The target is a DUF3168 domain-containing protein.

Target sequence: MSKTIALRAELKRVLKTLTGHVYGEKAPEKAPYPHAVFELSEVLSSDGKTIFQFEVNIIDYGLSETAAETLSDTIQEAFNKYSFINAEIQFTSYKGLRQTIKEDDHRIIRRRLLFEIQLHELKGE

Starting binder: HRFSREAERAIYKALRMQEGLRLPMTFRELLREMERLARRRGMSDKELAFTGVRALFALAAENENGLTRREIRRVIRRVFEEAAREKAAQ

Computed backbone of the complex, before any changes:
């Protein structure tokens, strides 16, 4: 299994423990609110070490921003100074930029969270 | 010691990915500070690139109300010092 595929699967798994509706790359048109959309982009790769940008967009709908702010706090806490290792991969995650994105429809609430991930290709013992 | 253009490009790419990040330092000033610290610590091109990218994410995380030039240098120094300690422990 690709190291990137394994990384993406673990990130999605953790996100799903924090919120019920998680989608990779693009949410379906009728996605329930609130939901999270995530994206993983490679920044640098060399000698068995790769840095990714992990981007999470939290999208909600309504008049109050409280739920989206709370979920943002929760996701940042979960992925800040986060360490994971199994037989295939080892990675860390550190929080980065947190940003409010203004949408044309003011009832759409969006928060953009960035994380720095370093993936180490560690083969079993 | 002269660091590679590949290291510079990786750090620049990471800076550009931090959309909305505004710093009172140019990219050239940031890179010069990073290279100075990397050189002092005996880092390779690769170590500069990885540590520099991490430093940009750290700057973005701490830039809630804007960073002064002094604060930027402090964050960068902290990240490079930690990277050097991690290397020494291996």
């Amino acid at each position: 299994m690709s190291k990137t595929i394994a990384l993406r699967a673990e990130l999605k798994r953790v996100l799903k423990t924090l919120t019920g509706h998680v989608y990779g790359e693009k949410a379906p048109e009728k996605a329930p609110y609130p939901h999270a959309v995530f994206e993983l982009s490679e920044v640098l790769s060399s000698d068995g070490k790769t840095i990714f940008q992990f981007e999470v967009n939290i999208i909600d709908y309504g008049l109050s921003e409280t739920a989206a702010e709370t979920l943002s706090d929760t996701i940042q806490e979960a992925f800040n100074k986060y360490s994971f290792i199994n037989a295939e991969i080892q990675f860390t995650s550190y929080k980065g930029l947190r940003q409010t994105i203004k949408e044309d429809d003011h009832r759409i609430i969006r928060r953009r969270l960035l994380f720095e991930i370093q993936l180490h290709e560690l083969k079993g013992e | 010691h002269r660091f590679s253009r590949e290291a510079e490009r990786a750090i620049y790419k990471a800076l550009r990915m931090q959309e909305g990040l505004r710093l009172p330092m140019t990219f050239r000033e940031l890179l010069r500070e990073m290279e100075r610290l990397a050189r002092r610590r005996g880092m390779s091109d690769k170590e500069l690139a990885f540590t520099g990218v991490r430093a940009l994410f750290a700057l973005a995380a701490e830039n809630e109300n804007g960073l002064t030039r002094r604060e930027i240098r402090r964050v960068i120094r902290r990240v490079f010092e930690e990277a050097a300690r991690e290397k020494a422990a291996q």

All structures and binding effects described here are inferred by computation, not observed in experiments.

Trial 1. Is predicted binding lost with F to W at position 57 and A to E at position 61? In the binder's third helix, F57 rests on target Q53, F115 and E116, and A61 on target K95 and G96.

Result: Yes, predicted binding declines sharply. No reliable bound arrangement emerges. The larger side chains may crowd the target's strands, but their effects cannot be separated here.

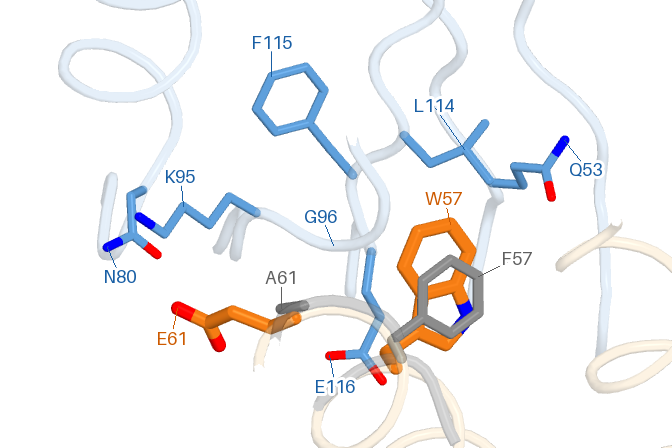
F to W at 57 and A to E at 61 (old side chains gray, new orange), with target residues including Q53, K95 and F115 (blue). Dashes in these pictures mark polar contacts in a single prediction; the text follows the consensus of the predictions, so the two can differ.

Trial 2. Should we expect F to L at position 57 to keep, gain or lose binding? This mutation replaces only the ring lying against target Q53, F115 and E116.

Result: It is likely to lose a great deal. The binder cannot be placed with confidence, suggesting that leucine, though hydrophobic, cannot replace a broad aromatic face.

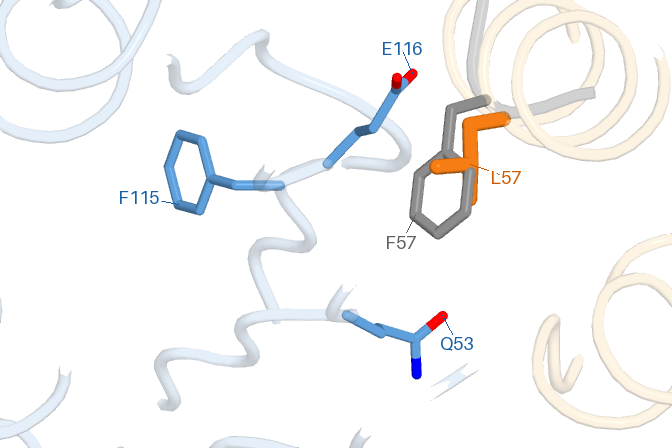
F to L at 57, with target Q53, F115 and E116.

Trial 3. Do R to K at position 54 and A to W at position 60 make a stronger predicted binder? Binder R54 touches target Y94 and forms a salt bridge with E116, while binder A60 meets target L97.

Result: No, it is predicted to be much weaker. K54 only grazes target I51, E116 and Q118, W60 still meets L97, and binder K46 leaves target S46. Lysine's shorter reach or tryptophan's bulk could be responsible.

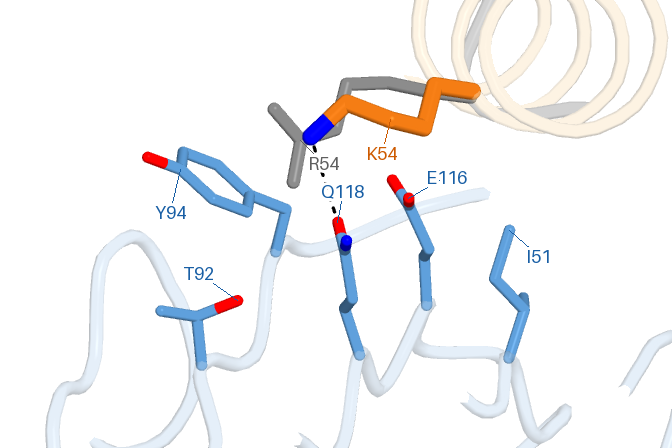
R to K at 54, with target I51, Y94, E116 and Q118.

Trial 4. Is modelled binding lost with R to A at position 54 and F to V at position 57? The original residues both contact target E116, among other neighbours.

Result: Yes, modelled binding falls steeply, leaving no dependable picture of the complex. Removing both a charge and a ring probably strips away too much interface.

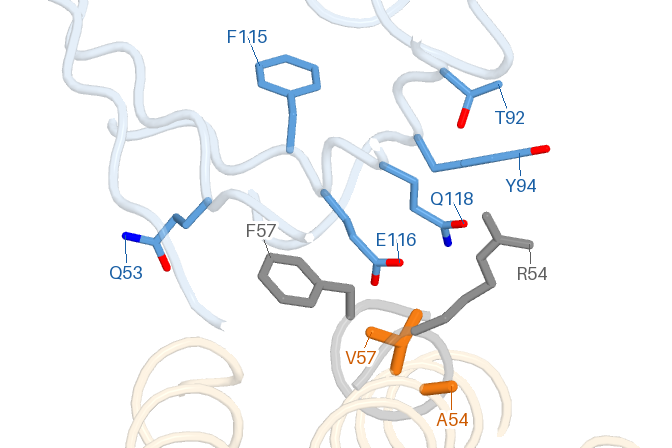
R to A at 54 and F to V at 57, with target Q53, Y94, F115 and E116.

Trial 5. Is E to K at position 35 expected to keep, gain or lose binding? E35, in the binder's second helix, has no lasting target contact.

Result: Likely to keep it. Lysine makes no steady contact either, which may explain why reversing the charge matters little. The mutation is not kept.

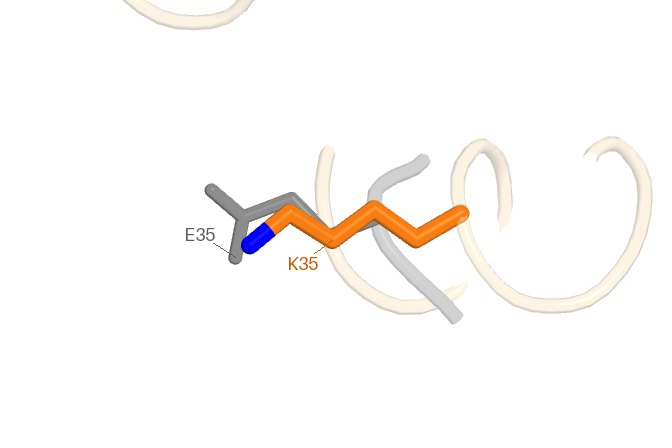
E to K at 35, with no target residue close enough to draw.

Trial 6. Does M to Q at position 17 give a stronger predicted binder? M17, in the binder's first helix, lies against target V43 and Q53.

Result: No, the prediction is weaker. Q17 keeps Q53, leaves V43 and adds a backbone hydrogen bond with target R112. The cost may lie elsewhere: binder K13 loses its hydrogen bond to target E42's backbone, and binder R54 its salt bridge.

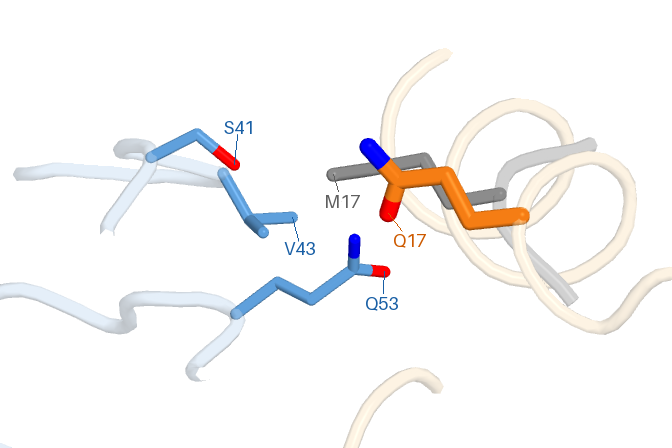
M to Q at 17, with target S41, V43 and Q53.

Trial 7. Is predicted binding lost with V to I at position 53? In the starting design, still the best so far, this third-helix valine contacts target V43 and I51.

Result: No, predicted binding is gained, and I53 is carried forward. It retains those neighbours and reaches target L44, so its extra carbon probably fills this hydrophobic patch better.

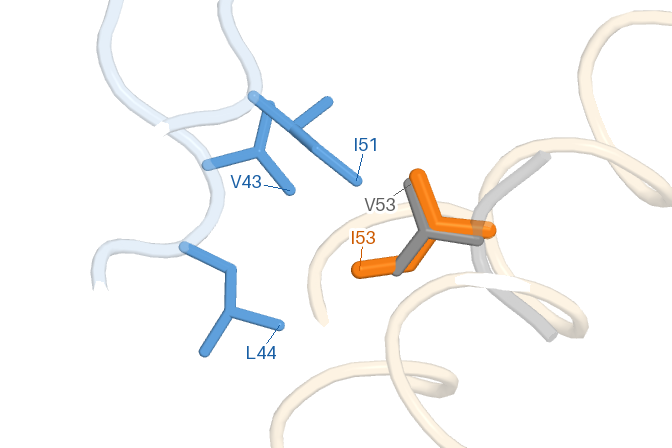
V to I at 53, with target V43, L44 and I51.

Trial 8. Would R to M at position 54 be expected to keep, gain or lose binding? In the best design so far, R54 forms a salt bridge with target E116 and a hydrogen bond with Q118.

Result: Likely to lose binding. Methionine still touches E116 but makes neither polar interaction, which plausibly explains the decline. Binder K46 also loses packing against target D47, and new hydrogen bonds to target S46 and R112 do not compensate.

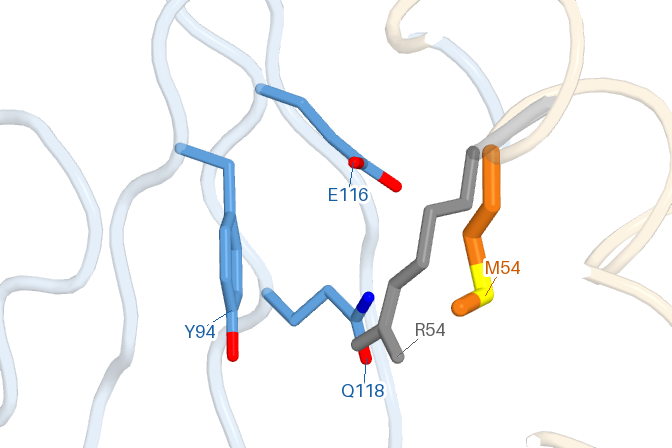
R to M at 54, with target Y94, E116 and Q118.

Trial 9. Is the binder predicted to be stronger with R to Y at position 41? This second-helix arginine has no consistent partner on the target.

Result: No, it is expected to bind about as well. Tyrosine finds no partner either, and R41 stays.

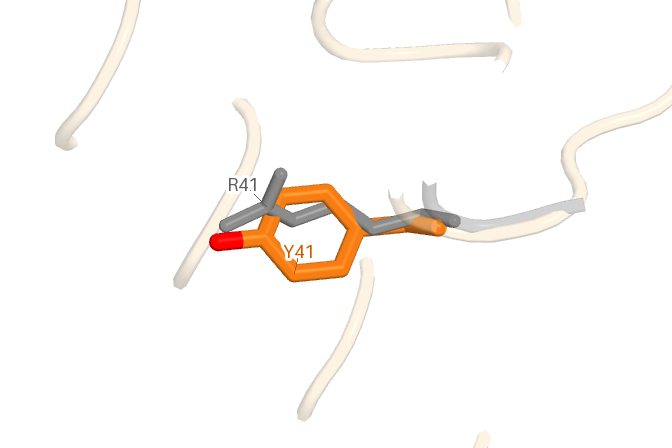
R to Y at 41, with no target residue near enough to show.

Trial 10. Is computed binding lost with M to N at position 17, replacing the side chain against target V43 and Q53?

Result: No, computed binding is preserved. Asparagine touches and hydrogen bonds to Q53 and adds a backbone hydrogen bond with target R112, perhaps offsetting the lost V43 contact. The best design so far retains M17.

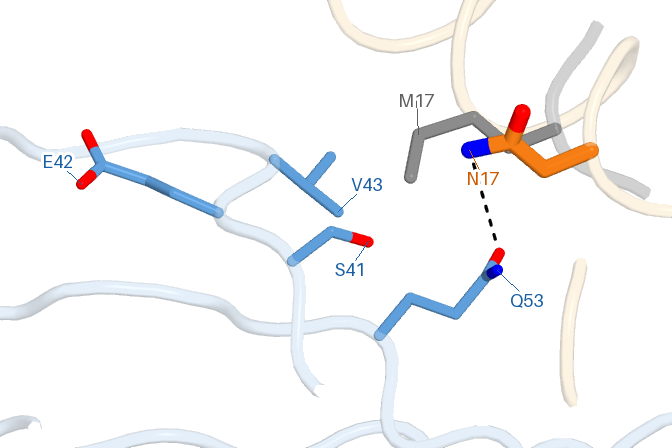
M to N at 17, with target S41, E42, V43 and Q53.

Trial 11. Should we expect E to Q at position 64 to keep, gain or lose binding? This binder loop residue does not steadily engage the target.

Result: Likely to keep it. Glutamine is similarly unengaged, so the charge seems unimportant. E64 remains.

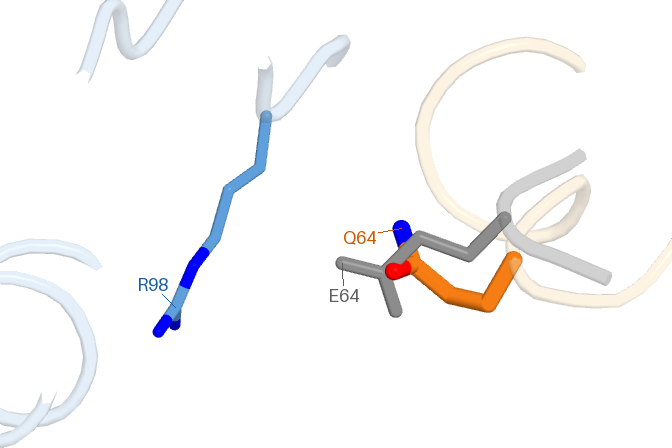
E to Q at 64, with target R98.

Trial 12. Does A to Y at position 14 make a stronger modelled binder? This first-helix alanine just brushes target V43.

Result: No, it is modelled as far weaker. Tyrosine presses on V43 and binder F50 gains target T50, but binder M17 loses V43, and both M17 and F57 lose target Q53. The bulky ring appears to displace its neighbours.

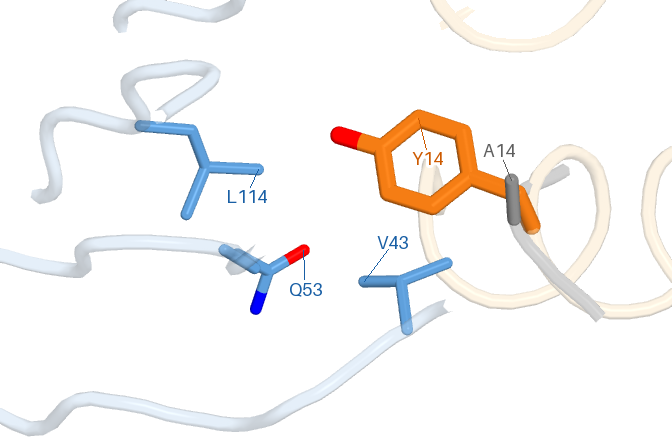
A to Y at 14, with target V43, Q53 and L114.

Trial 13. Is predicted binding lost with Q to L at position 18? Ending the binder's first helix, Q18 lightly contacts target Q53, L97 and L114.

Result: Yes, predicted binding drops greatly. Leucine only skims Q53 and L114. Its branched shape may fit poorly, but the contacts do not explain so large a loss.

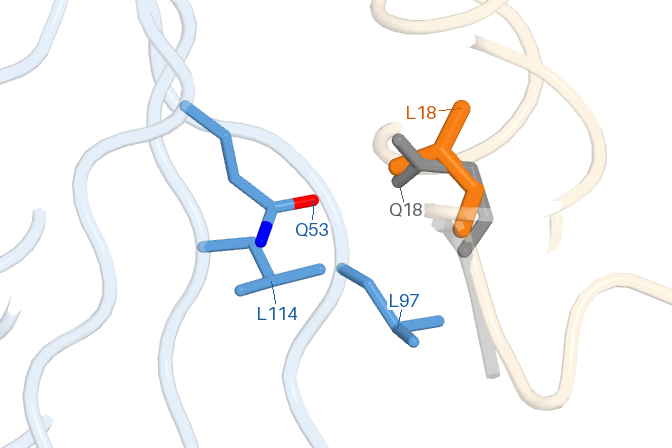
Q to L at 18, with target Q53, L97 and L114.

Trial 14. Is E to G at position 19 expected to keep, gain or lose binding? This loop glutamate makes glancing contact with target L97, Q99 and R112.

Result: Likely to gain binding, and G19 joins I53 in the best design so far. Glycine has no steady contact itself, but binder M17 and Q18 gain backbone hydrogen bonds with target R112, and Q18 settles against target L114. Glycine's flexibility may let this stretch fit more closely.

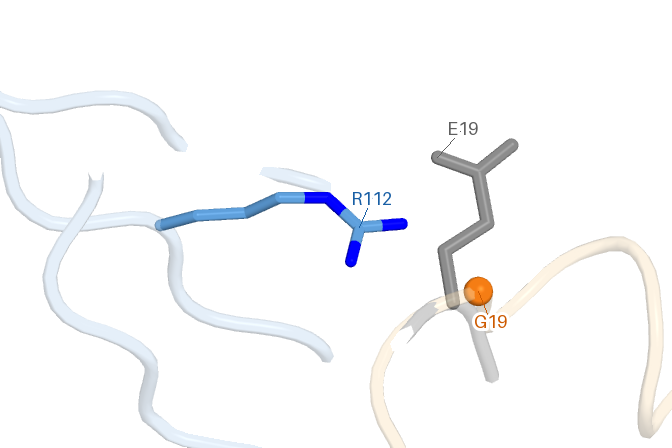
E to G at 19, with target R112.

Trial 15. Do F to M at position 57 and A to S at position 61 give a stronger predicted binder? F57 covers target Q53, F115 and E116, while A61 adjoins target K95 and G96.

Result: No, it is predicted to be far weaker, with no trustworthy placement on the target. Losing the ring is a plausible cause, as in trial 2, though serine may contribute.

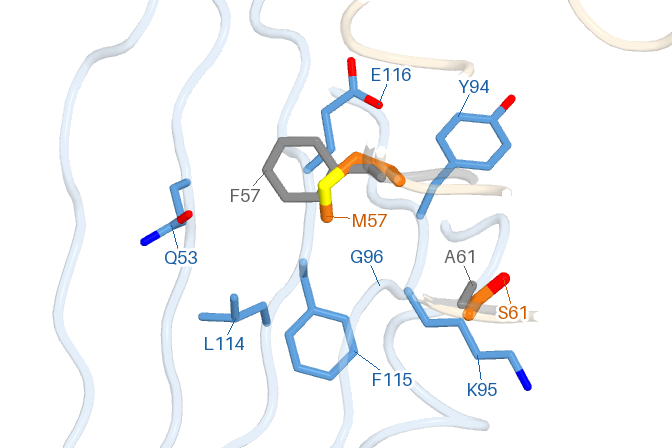
F to M at 57 and A to S at 61, with target Q53, K95, G96 and F115.

Trial 16. Is modelled binding lost with Q to M at position 18 and A to G at position 60? Q18 now touches target L114 and has a backbone hydrogen bond with R112, while A60 rests on target L97.

Result: No, modelled binding improves, and both mutations are kept. M18 preserves those contacts, while G60 only brushes target G96 and L97. Binder G19 gains a backbone hydrogen bond with R112 as M17 loses its own, along with its packing on target Q53. Unbranched methionine may suit L114, or glycine may allow a closer approach, but neither is tested alone.

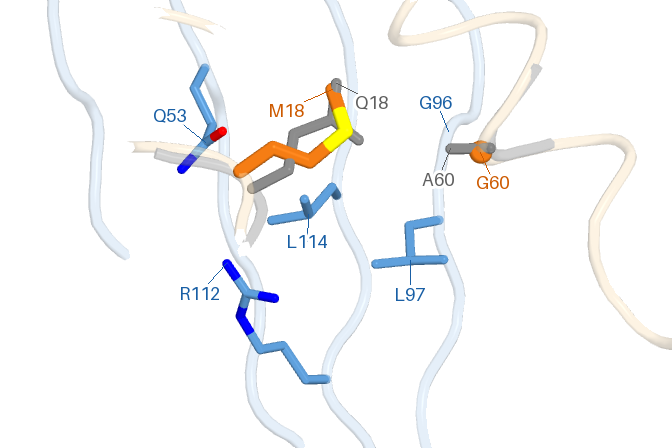
Q to M at 18 and A to G at 60, with target G96, L97, R112 and L114.

Trial 17. Would F to W at position 57 alone be expected to keep, gain or lose binding? F57 still sits against target Q53, F115 and E116.

Result: Likely to lose binding, so F57 stays. Tryptophan retains those neighbours and adds target G96. The contacts do not explain the loss, though the larger ring may fit less comfortably.

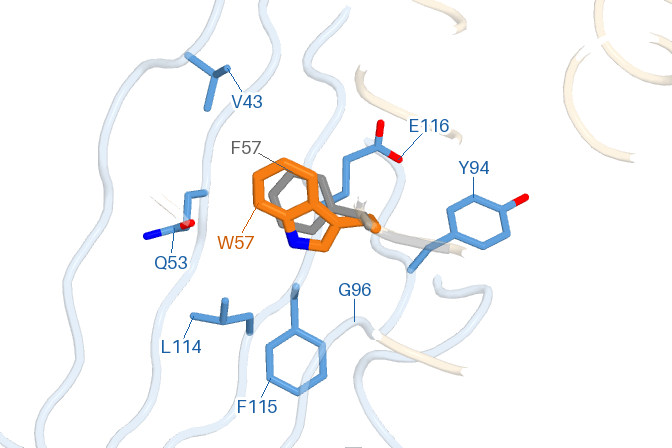
F to W at 57, with target Q53, G96, F115 and E116.

The overall best design carries I53, G19, M18 and G60, and is predicted to bind far better than the start, with a confidently modelled interface.

Final binder: HRFSREAERAIYKALRMMGGLRLPMTFRELLREMERLARRRGMSDKELAFTGIRALFALGAENENGLTRREIRRVIRRVFEEAAREKAAQ

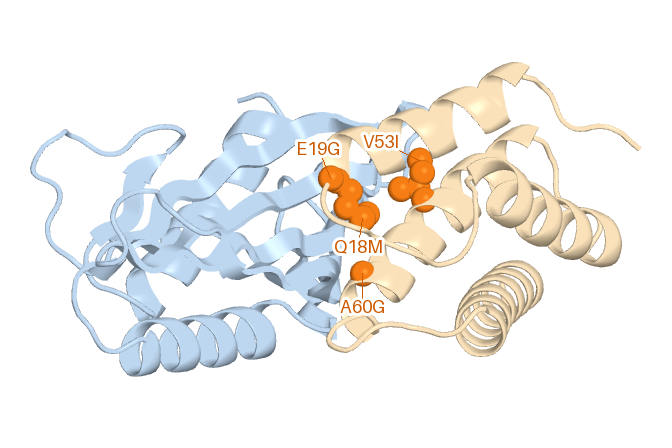
The final complex, with the target pale blue, the binder pale orange and side chains that differ from the start as orange spheres.

What does this target want from a binder? The predictions favor a helix laid against its strands, with phenylalanine at binder position 57 over target Q53, F115 and E116, isoleucine at 53 on the hydrophobic V43, L44 and I51 patch, and arginine at 54 beside E116. Binder F50 packs near I53, K46 pairs with target D47, and A61 meets target K95 and G96, although none of these three is varied alone.

At the end of the binder's first helix, the predictions favor backbone hydrogen bonds with target R112 and packing against L114, achieved with glycine at 19 and, alongside G60, methionine at 18. Position 17 accepts methionine or asparagine. They disfavor replacing F57 or R54, or introducing tyrosine at 14, glutamine at 17 or leucine at 18, while the mutations at 35, 41 and 64, outside the interface, make little difference.